# Changing a nanobody against a GCN5-related N-acetyltransferase

The nanobody in this study covers a mostly helical surface of a GCN5-related N-acetyltransferase from Burkholderiales. Tryptophans, leucines and charged residues lie side by side there, bordered by strands and by loops near both ends of the target chain.

Target sequence: MIPVMLSLAPVAACDFEEMLAIRMETLRESLERLGRFDPARARERLEAGFAPEYMRHIVQDDQRVGYITLRPASGQVPRTLQLDHLYIRPIFQSGGIGAWALDWAKAQALLQDCDITLSALKQSAANRFYLRHGFIQVGESEFDLDYRWSQSRGVPA

Starting nanobody: EVQLVESGGGQVETGGSLRLSCQASGSTSLINFLAWFRQRPGKEREFVATIFVIGGLKTYGSSVKGRFTISRDNAKSTVYLQMNSLKPEDTAVYYCYALLRASGSWGQGTQVTVSS

Predicted starting complex, target first:
Amino acid sequence: MIPVMLSLAPVAACDFEEMLAIRMETLRESLERLGRFDPARARERLEAGFAPEYMRHIVQDDQRVGYITLRPASGQVPRTLQLDHLYIRPIFQSGGIGAWALDWAKAQALLQDCDITLSALKQSAANRFYLRHGFIQVGESEFDLDYRWSQSRGVPA
Amino acid sequence: EVQLVESGGGQVETGGSLRLSCQASGSTSLINFLAWFRQRPGKEREFVATIFVIGGLKTYGSSVKGRFTISRDNAKSTVYLQMNSLKPEDTAVYYCYALLRASGSWGQGTQVTVSS
Repeated sequence: MIPVMLSLAPVAACDFEEMLAIRMETLRESLERLGRFDPARARERLEAGFAPEYMRHIVQDDQRVGYITLRPASGQVPRTLQLDHLYIRPIFQSGGIGAWALDWAKAQALLQDCDITLSALKQSAANRFYLRHGFIQVGESEFDLDYRWSQSRGVPA
Repeated sequence: EVQLVESGGGQVETGGSLRLSCQASGSTSLINFLAWFRQRPGKEREFVATIFVIGGLKTYGSSVKGRFTISRDNAKSTVYLQMNSLKPEDTAVYYCYALLRASGSWGQGTQVTVSS
């Protein structure tokens, strides 16, 4: 059996439309349930946050199946990385790709001596995913729950 | 639960080499990546290297890149750290770390001493 090959690839400016399509595909159901799905707004949100130096394509067997965005969160104590996006195309979900990419984010946090923070839409499946992977809820807003993963958890005394 | 046991530490002269091993046991199928950390005298524990179970992605701390190599033997549930061109500042207790889904596990450490 040939092992599944997972990797990360650099993002270029010309990848914007592909990434927008992935964002919309991934969030459509959750946002429609909230009455908030809007392609123009989705484009505006991605434009505002588009920062290739912090973005990576998630690649399985030479196919782009999603992307991840992990950037420094200024002014945070302890030092923190913000996980802005972790999107896997629906057809590729439930195969462990999201968990693999999240572990890459944790490895980056360990390398940089940082925690990780993120927000997830209320009522989305993402909430159970992050709880299962060691994040704890640290806040709440109108539409989101806020989570943190502490890199110091489990450190020997 | 996963248990990690490091071995291969010892004393070596500057410019020498050592190979550290970390044997994992227990629920090893739950391990997502393995890493080496070290704690130099009077310093906080610092990242050295990682290797992912799926895909084999490797990452190194800047102070060891080019000199240290992390590798893995899937059949033996063992991760290795090949340390070449050792310097006195590499003297530290080296710890193995395994990340599972919710939390990580640490080994007890192995001492590496690099003499002039």

The structures and binding effects described here, however believable, are computed rather than measured. Residues are numbered sequentially along each chain, not by an antibody scheme. CDR1, CDR2 and CDR3 are the nanobody's variable loops, held by its framework. Each step alters the running best and is compared with it.

## Step 1: F33N

The binder's F33, in CDR1, rests against D103, A107 and L110 on a target helix. Changing it to asparagine is predicted to weaken binding greatly, so the starting design stays. The variant cannot be placed reliably on the target. A small polar amide probably cannot replace the broad nonpolar face of the ring.

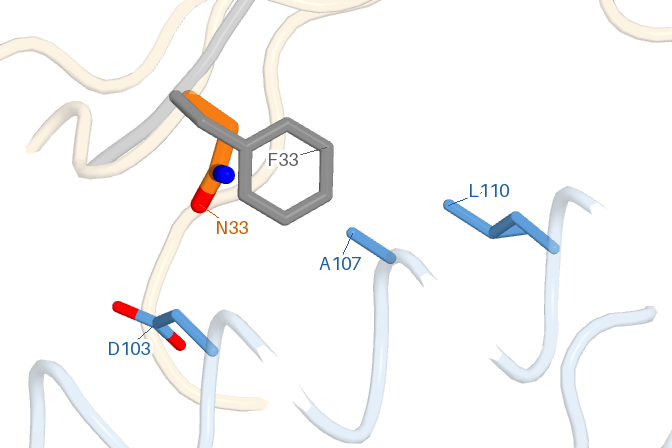
F33N is laid onto the earlier pose beside target D103, A107 and L110, with the old side chain gray, the new one orange and target residues blue. These views use one predicted model apiece and draw its polar contacts as dashes; some don't hold up in repeat predictions, and the text doesn't count them.

## Step 2: G104V

The binder's G104, in CDR3, has no persistent contact with the target. Valine here is predicted to strengthen binding, and G104V enters the running best. It makes no lasting contact either, so contacts do not explain the gain. Replacing a flexible glycine may steady the loop.

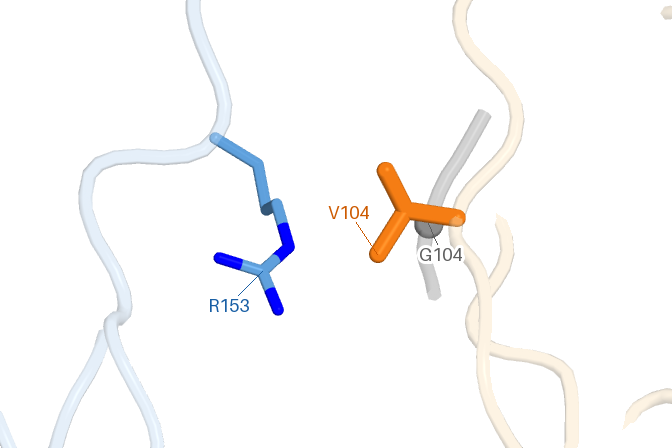
G104V is shown with target R153.

## Step 3: F33H

Histidine now replaces the binder's F33, the ring lying on target D103, A107 and L110. The change is predicted to destabilize the complex and is dropped. The nanobody adopts a different pose, with H33 against target A48. A ring alone seems insufficient: like asparagine, histidine is smaller and more polar than phenylalanine.

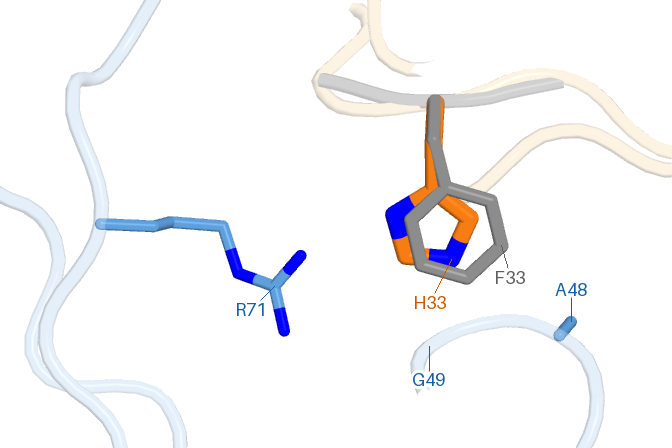
F33H is shown near target A48, G49 and R71, with the old binder laid onto the new pose.

## Step 4: L34N

In CDR1, the binder's L34 does not consistently touch the target. Asparagine is predicted to stabilize the complex, and the change is kept. N34 also stays out of steady contact, but neighboring F33 gains target K106, while binder R45 loses a hydrogen bond to the backbone of target R153. The benefit may be indirect, through how CDR1 presents F33.

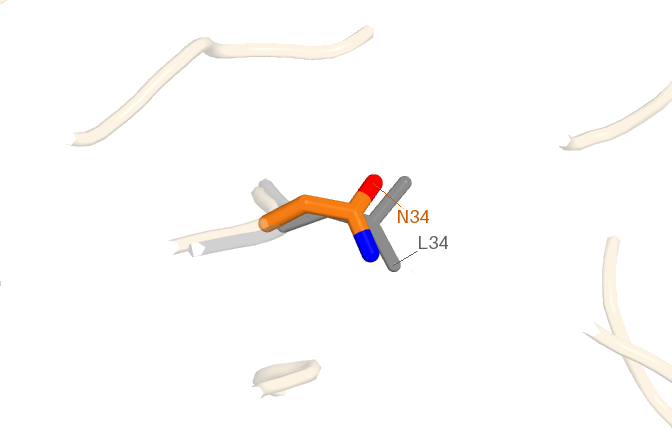
L34N is shown with no target residue near enough to draw.

## Step 5: A102I

The binder's A102, in CDR3, makes a backbone hydrogen bond to target R153. Isoleucine is predicted to weaken binding, so alanine stays. I102 lies against target H133 and G134 instead, and binder R101 gains a hydrogen bond to the backbone of target R132. The bulkier residue may shift the loop, at a cost these new contacts do not repay.

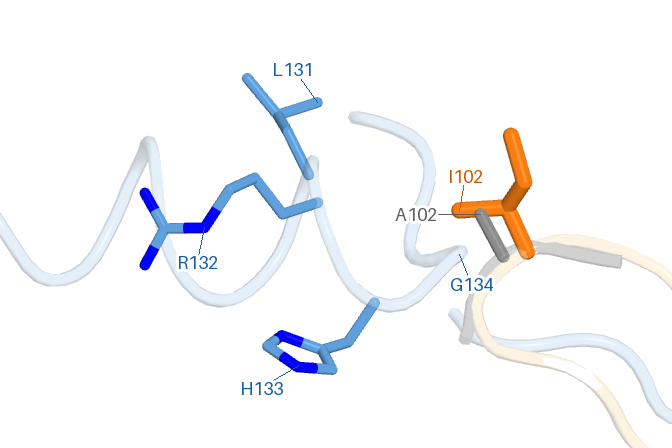
A102I is shown with target L131, R132, H133 and G134.

## Step 6: L99Y

The binder's L99, also in CDR3, leans on target D103 and K106. With tyrosine, predicted binding is essentially unchanged, and leucine is retained. Y99 keeps both partners and adds a hydrogen bond to K106. Binder E44 gains a salt bridge to target R153, and binder R45 reaches target G154 and P156, but F33 loses its contact with target K106. Gains and losses may cancel.

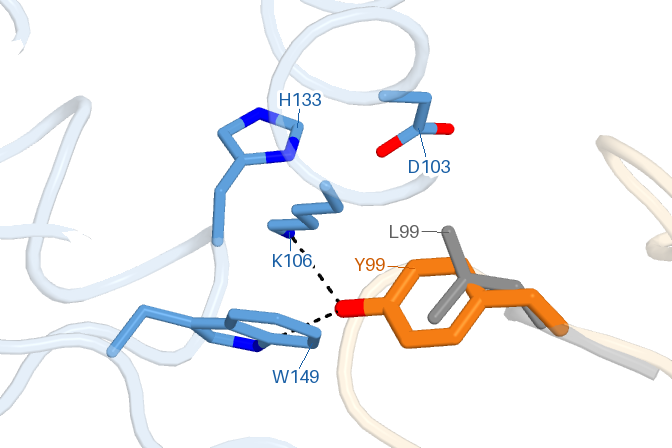
L99Y is shown among target D103, K106, H133 and W149.

## Step 7: L57P

In CDR2, the binder's L57 sits against target W100. Proline is predicted to destabilize the complex and is discarded. P57 only grazes target W104, and binder F52 and I54 both lose their packing against W100. Proline's constrained backbone probably reshapes the loop, disturbing several contacts at once.

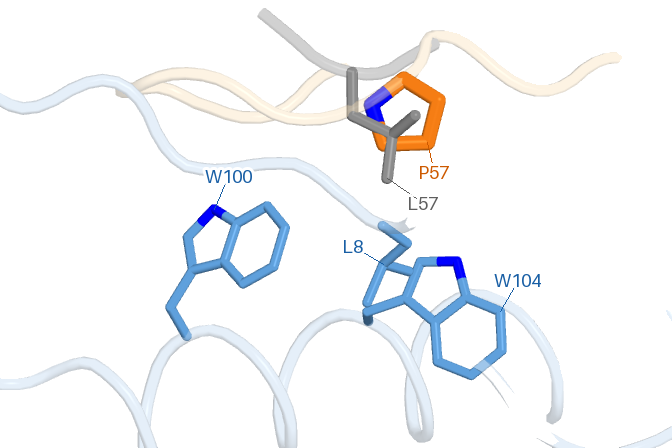
L57P is shown with target L8, W100 and W104.

## Step 8: F33V and F52V

Two binder rings become valines: F33, which covers target D103, K106, A107 and L110, and F52 in CDR2, which covers W100, D103, W104 and A107. Together the changes are predicted to weaken binding, and neither is kept.

V33 retains only D103, and V52 merely brushes its former partners. Binder T50 and L57 pick up target A107 and W104, respectively, while N32 loses its hydrogen bond to target D103 and L99 its packing there. Valines are probably too short to cover the helix, though the cost cannot be divided between them.

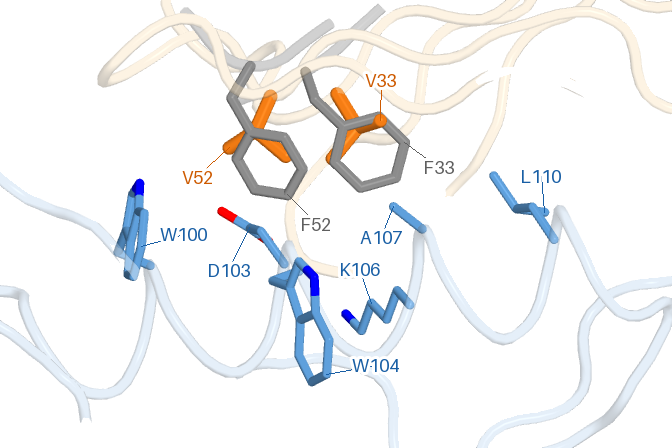
F33V and F52V are shown with target W100, D103, W104, K106, A107 and L110.

## Step 9: G55S and A102D

The binder's G55, in CDR2, lightly touches target M5 and L6, while its A102 has the backbone hydrogen bond to target R153. Substituting serine and aspartate is predicted to destabilize the complex severely, so the running best stands. No dependable pose emerges. Serine might crowd or strain CDR2, or aspartate's charge might be poorly placed; the pair cannot tell us which.

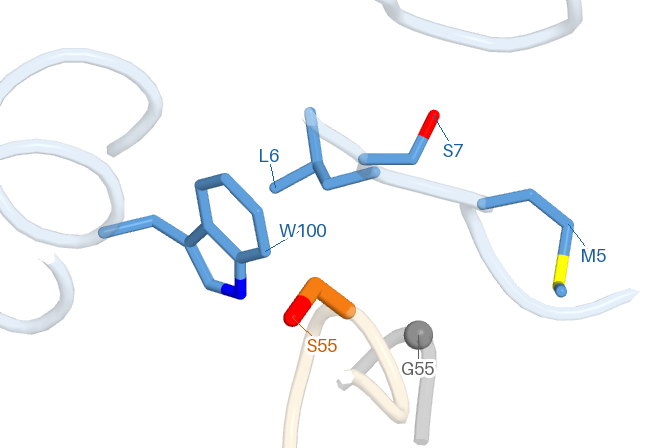
G55S is laid onto the earlier pose near target M5, L6, S7 and W100.

## Step 10: L30A

The binder's L30, in CDR1, has no regular partner on the target. Trimming it to alanine leaves predicted binding about the same, and the change is not adopted. A30 has no partner either, suggesting that this side chain matters little to the interface.

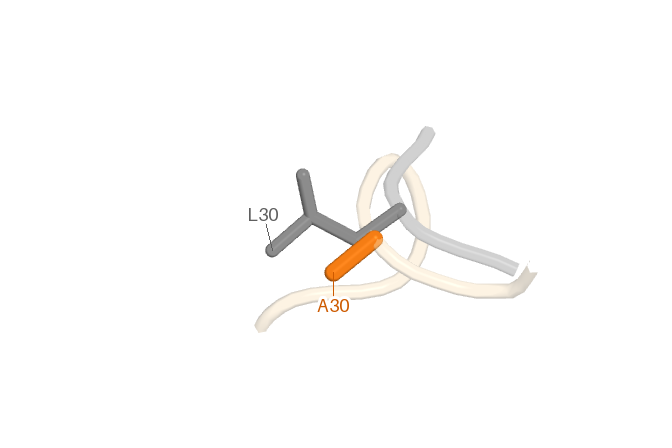
L30A is shown without target residues, as none lies close enough.

## Step 11: I54V

The binder's I54, in CDR2, nestles against target L6 and W100 and makes a backbone hydrogen bond to W100. The predicted stability of the complex holds level with valine, so isoleucine remains. V54 preserves all these interactions, probably because it is similarly branched and nonpolar.

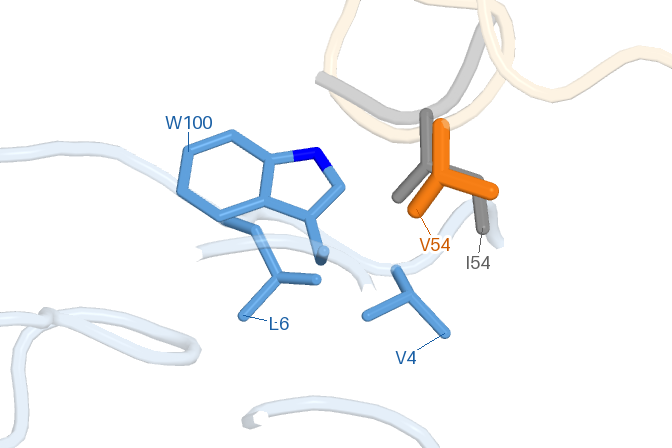
I54V is shown with target V4, L6 and W100.

## Step 12: V104Y

In the running best, the binder's V104 skims target R153 and G154. Tyrosine makes no appreciable difference to predicted binding, and valine stays. Y104 rests on target S152, and binder R45 gains a hydrogen bond to the backbone of target G154. The tie fits the idea that replacing glycine matters more here than side-chain size.

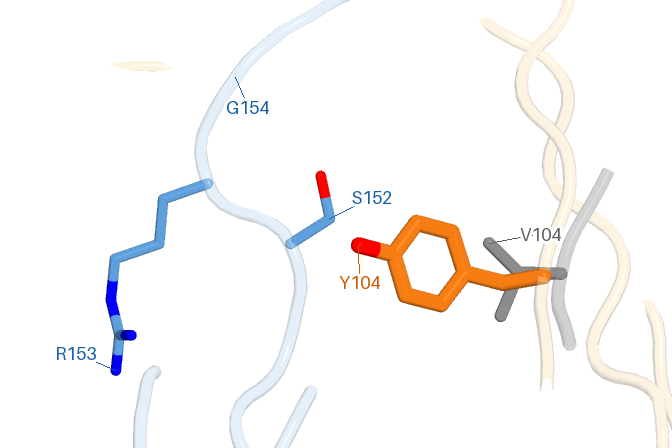
V104Y is shown beside target S152, R153 and G154.

## Step 13: N32G and L99M

The binder's N32, in CDR1, touches and hydrogen-bonds to target D103, while its L99 contacts target D103 and K106. Glycine and methionine together are predicted to strengthen binding, and both join the running best.

G32 hardly reaches D103. M99 keeps K106 and trades D103 for target W149, while binder R101 loses its packing on target R132. Flexible, nonpolar methionine may suit the tryptophan, and glycine may let CDR1 settle, but neither change can be credited alone.

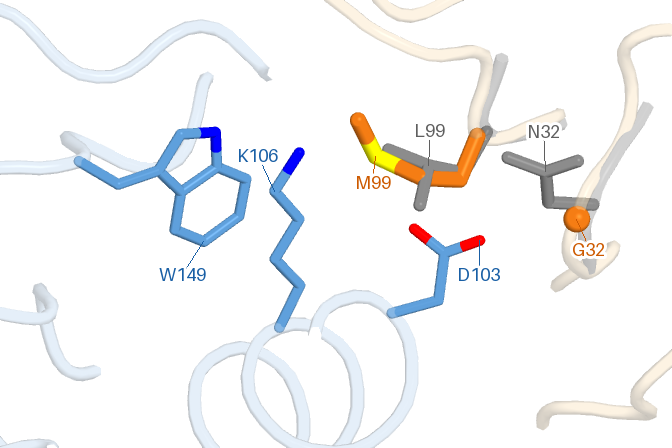
N32G and L99M are shown with target D103, K106 and W149.

## Step 14: G55R

The binder's G55, now in faint contact with target L6, becomes arginine. This is predicted to weaken binding sharply, and glycine is retained. There is no trustworthy pose from which to read contacts. The position may lack room for a side chain, or need a backbone shape that glycine adopts most easily.

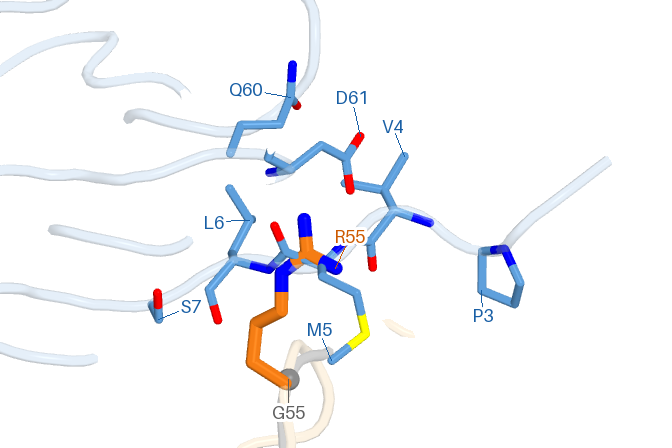
G55R is laid onto the earlier pose near target P3 through S7, Q60 and D61.

## Step 15: G32P and T59V

The binder's G32 just reaches target D103, and its T59, in CDR2, grazes target Q108. Proline and valine in their places are predicted to destabilize the complex greatly, and both are dropped. P32 sits against D103 and V59 against target L111, so the contacts do not explain the loss. Backbone strain from proline or removal of threonine's hydroxyl could be responsible.

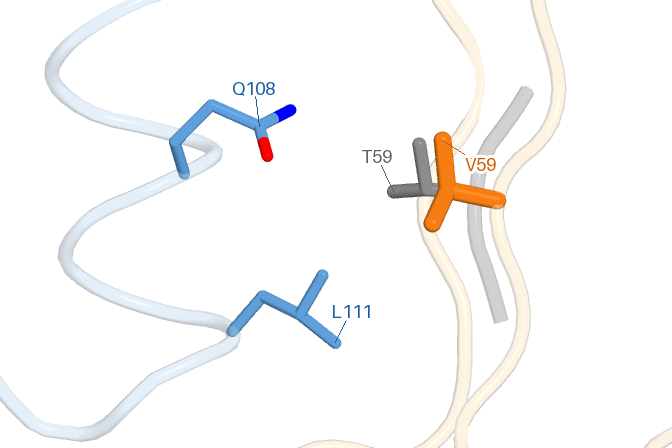
T59V is shown with target Q108 and L111.

## Step 16: G55F

Phenylalanine replaces the binder's G55, which brushes target L6. The change is predicted to weaken binding drastically and is rejected. The variant has no reliable placement. Since a neutral ring fares like arginine, crowding or backbone geometry is a likelier cause than charge.

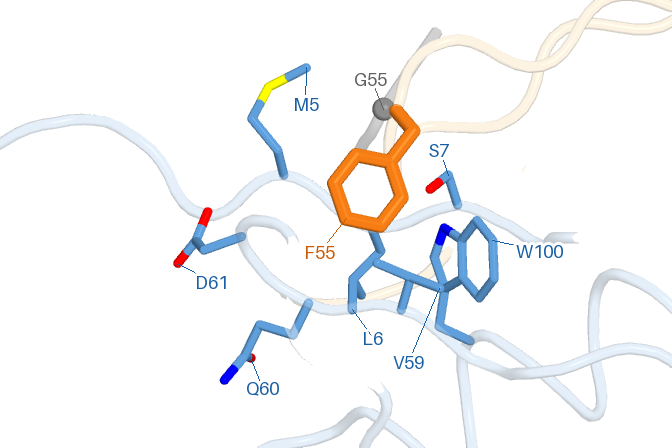
G55F is laid onto the earlier pose near target M5 through S7, V59 through D61, and W100.

## The resulting design

The overall best is the design from step 13, carrying N32G, L34N, L99M and G104V. It is predicted to bind far more strongly than the starting nanobody, and its interface is modelled with confidence.

Final nanobody: EVQLVESGGGQVETGGSLRLSCQASGSTSLIGFNAWFRQRPGKEREFVATIFVIGGLKTYGSSVKGRFTISRDNAKSTVYLQMNSLKPEDTAVYYCYAMLRASVSWGQGTQVTVSS

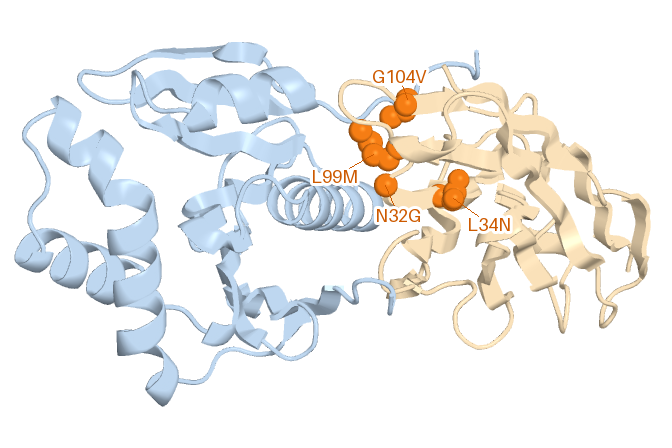
The whole final complex shows the target in pale blue and the binder in pale orange, with side chains that differ from the start as orange spheres.

## What this target wants from a binder

The predictions favor broad nonpolar cover over the target helix from W100 to L111. Binder F33 and F52 supply its center, while F37, F47 and Y97 gather around target L110. At binder position 54, either isoleucine or valine serves against target L6 and W100. In CDR3, methionine at 99, alongside glycine at 32, is favored and meets target K106 and W149. Binder R101 adds a backbone hydrogen bond to target K106 and rests on H133, and the framework's R45 and W106 meet target P156.

Positions with little direct contact also count: the predictions favor asparagine at binder position 34, valine or tyrosine over glycine at 104, and keeping glycine at 55 and alanine at 102. They disfavor smaller polar residues at 33, shrinking both central phenylalanines, proline at 57, and G32P combined with T59V. Added contacts alone do not ensure stronger predicted binding.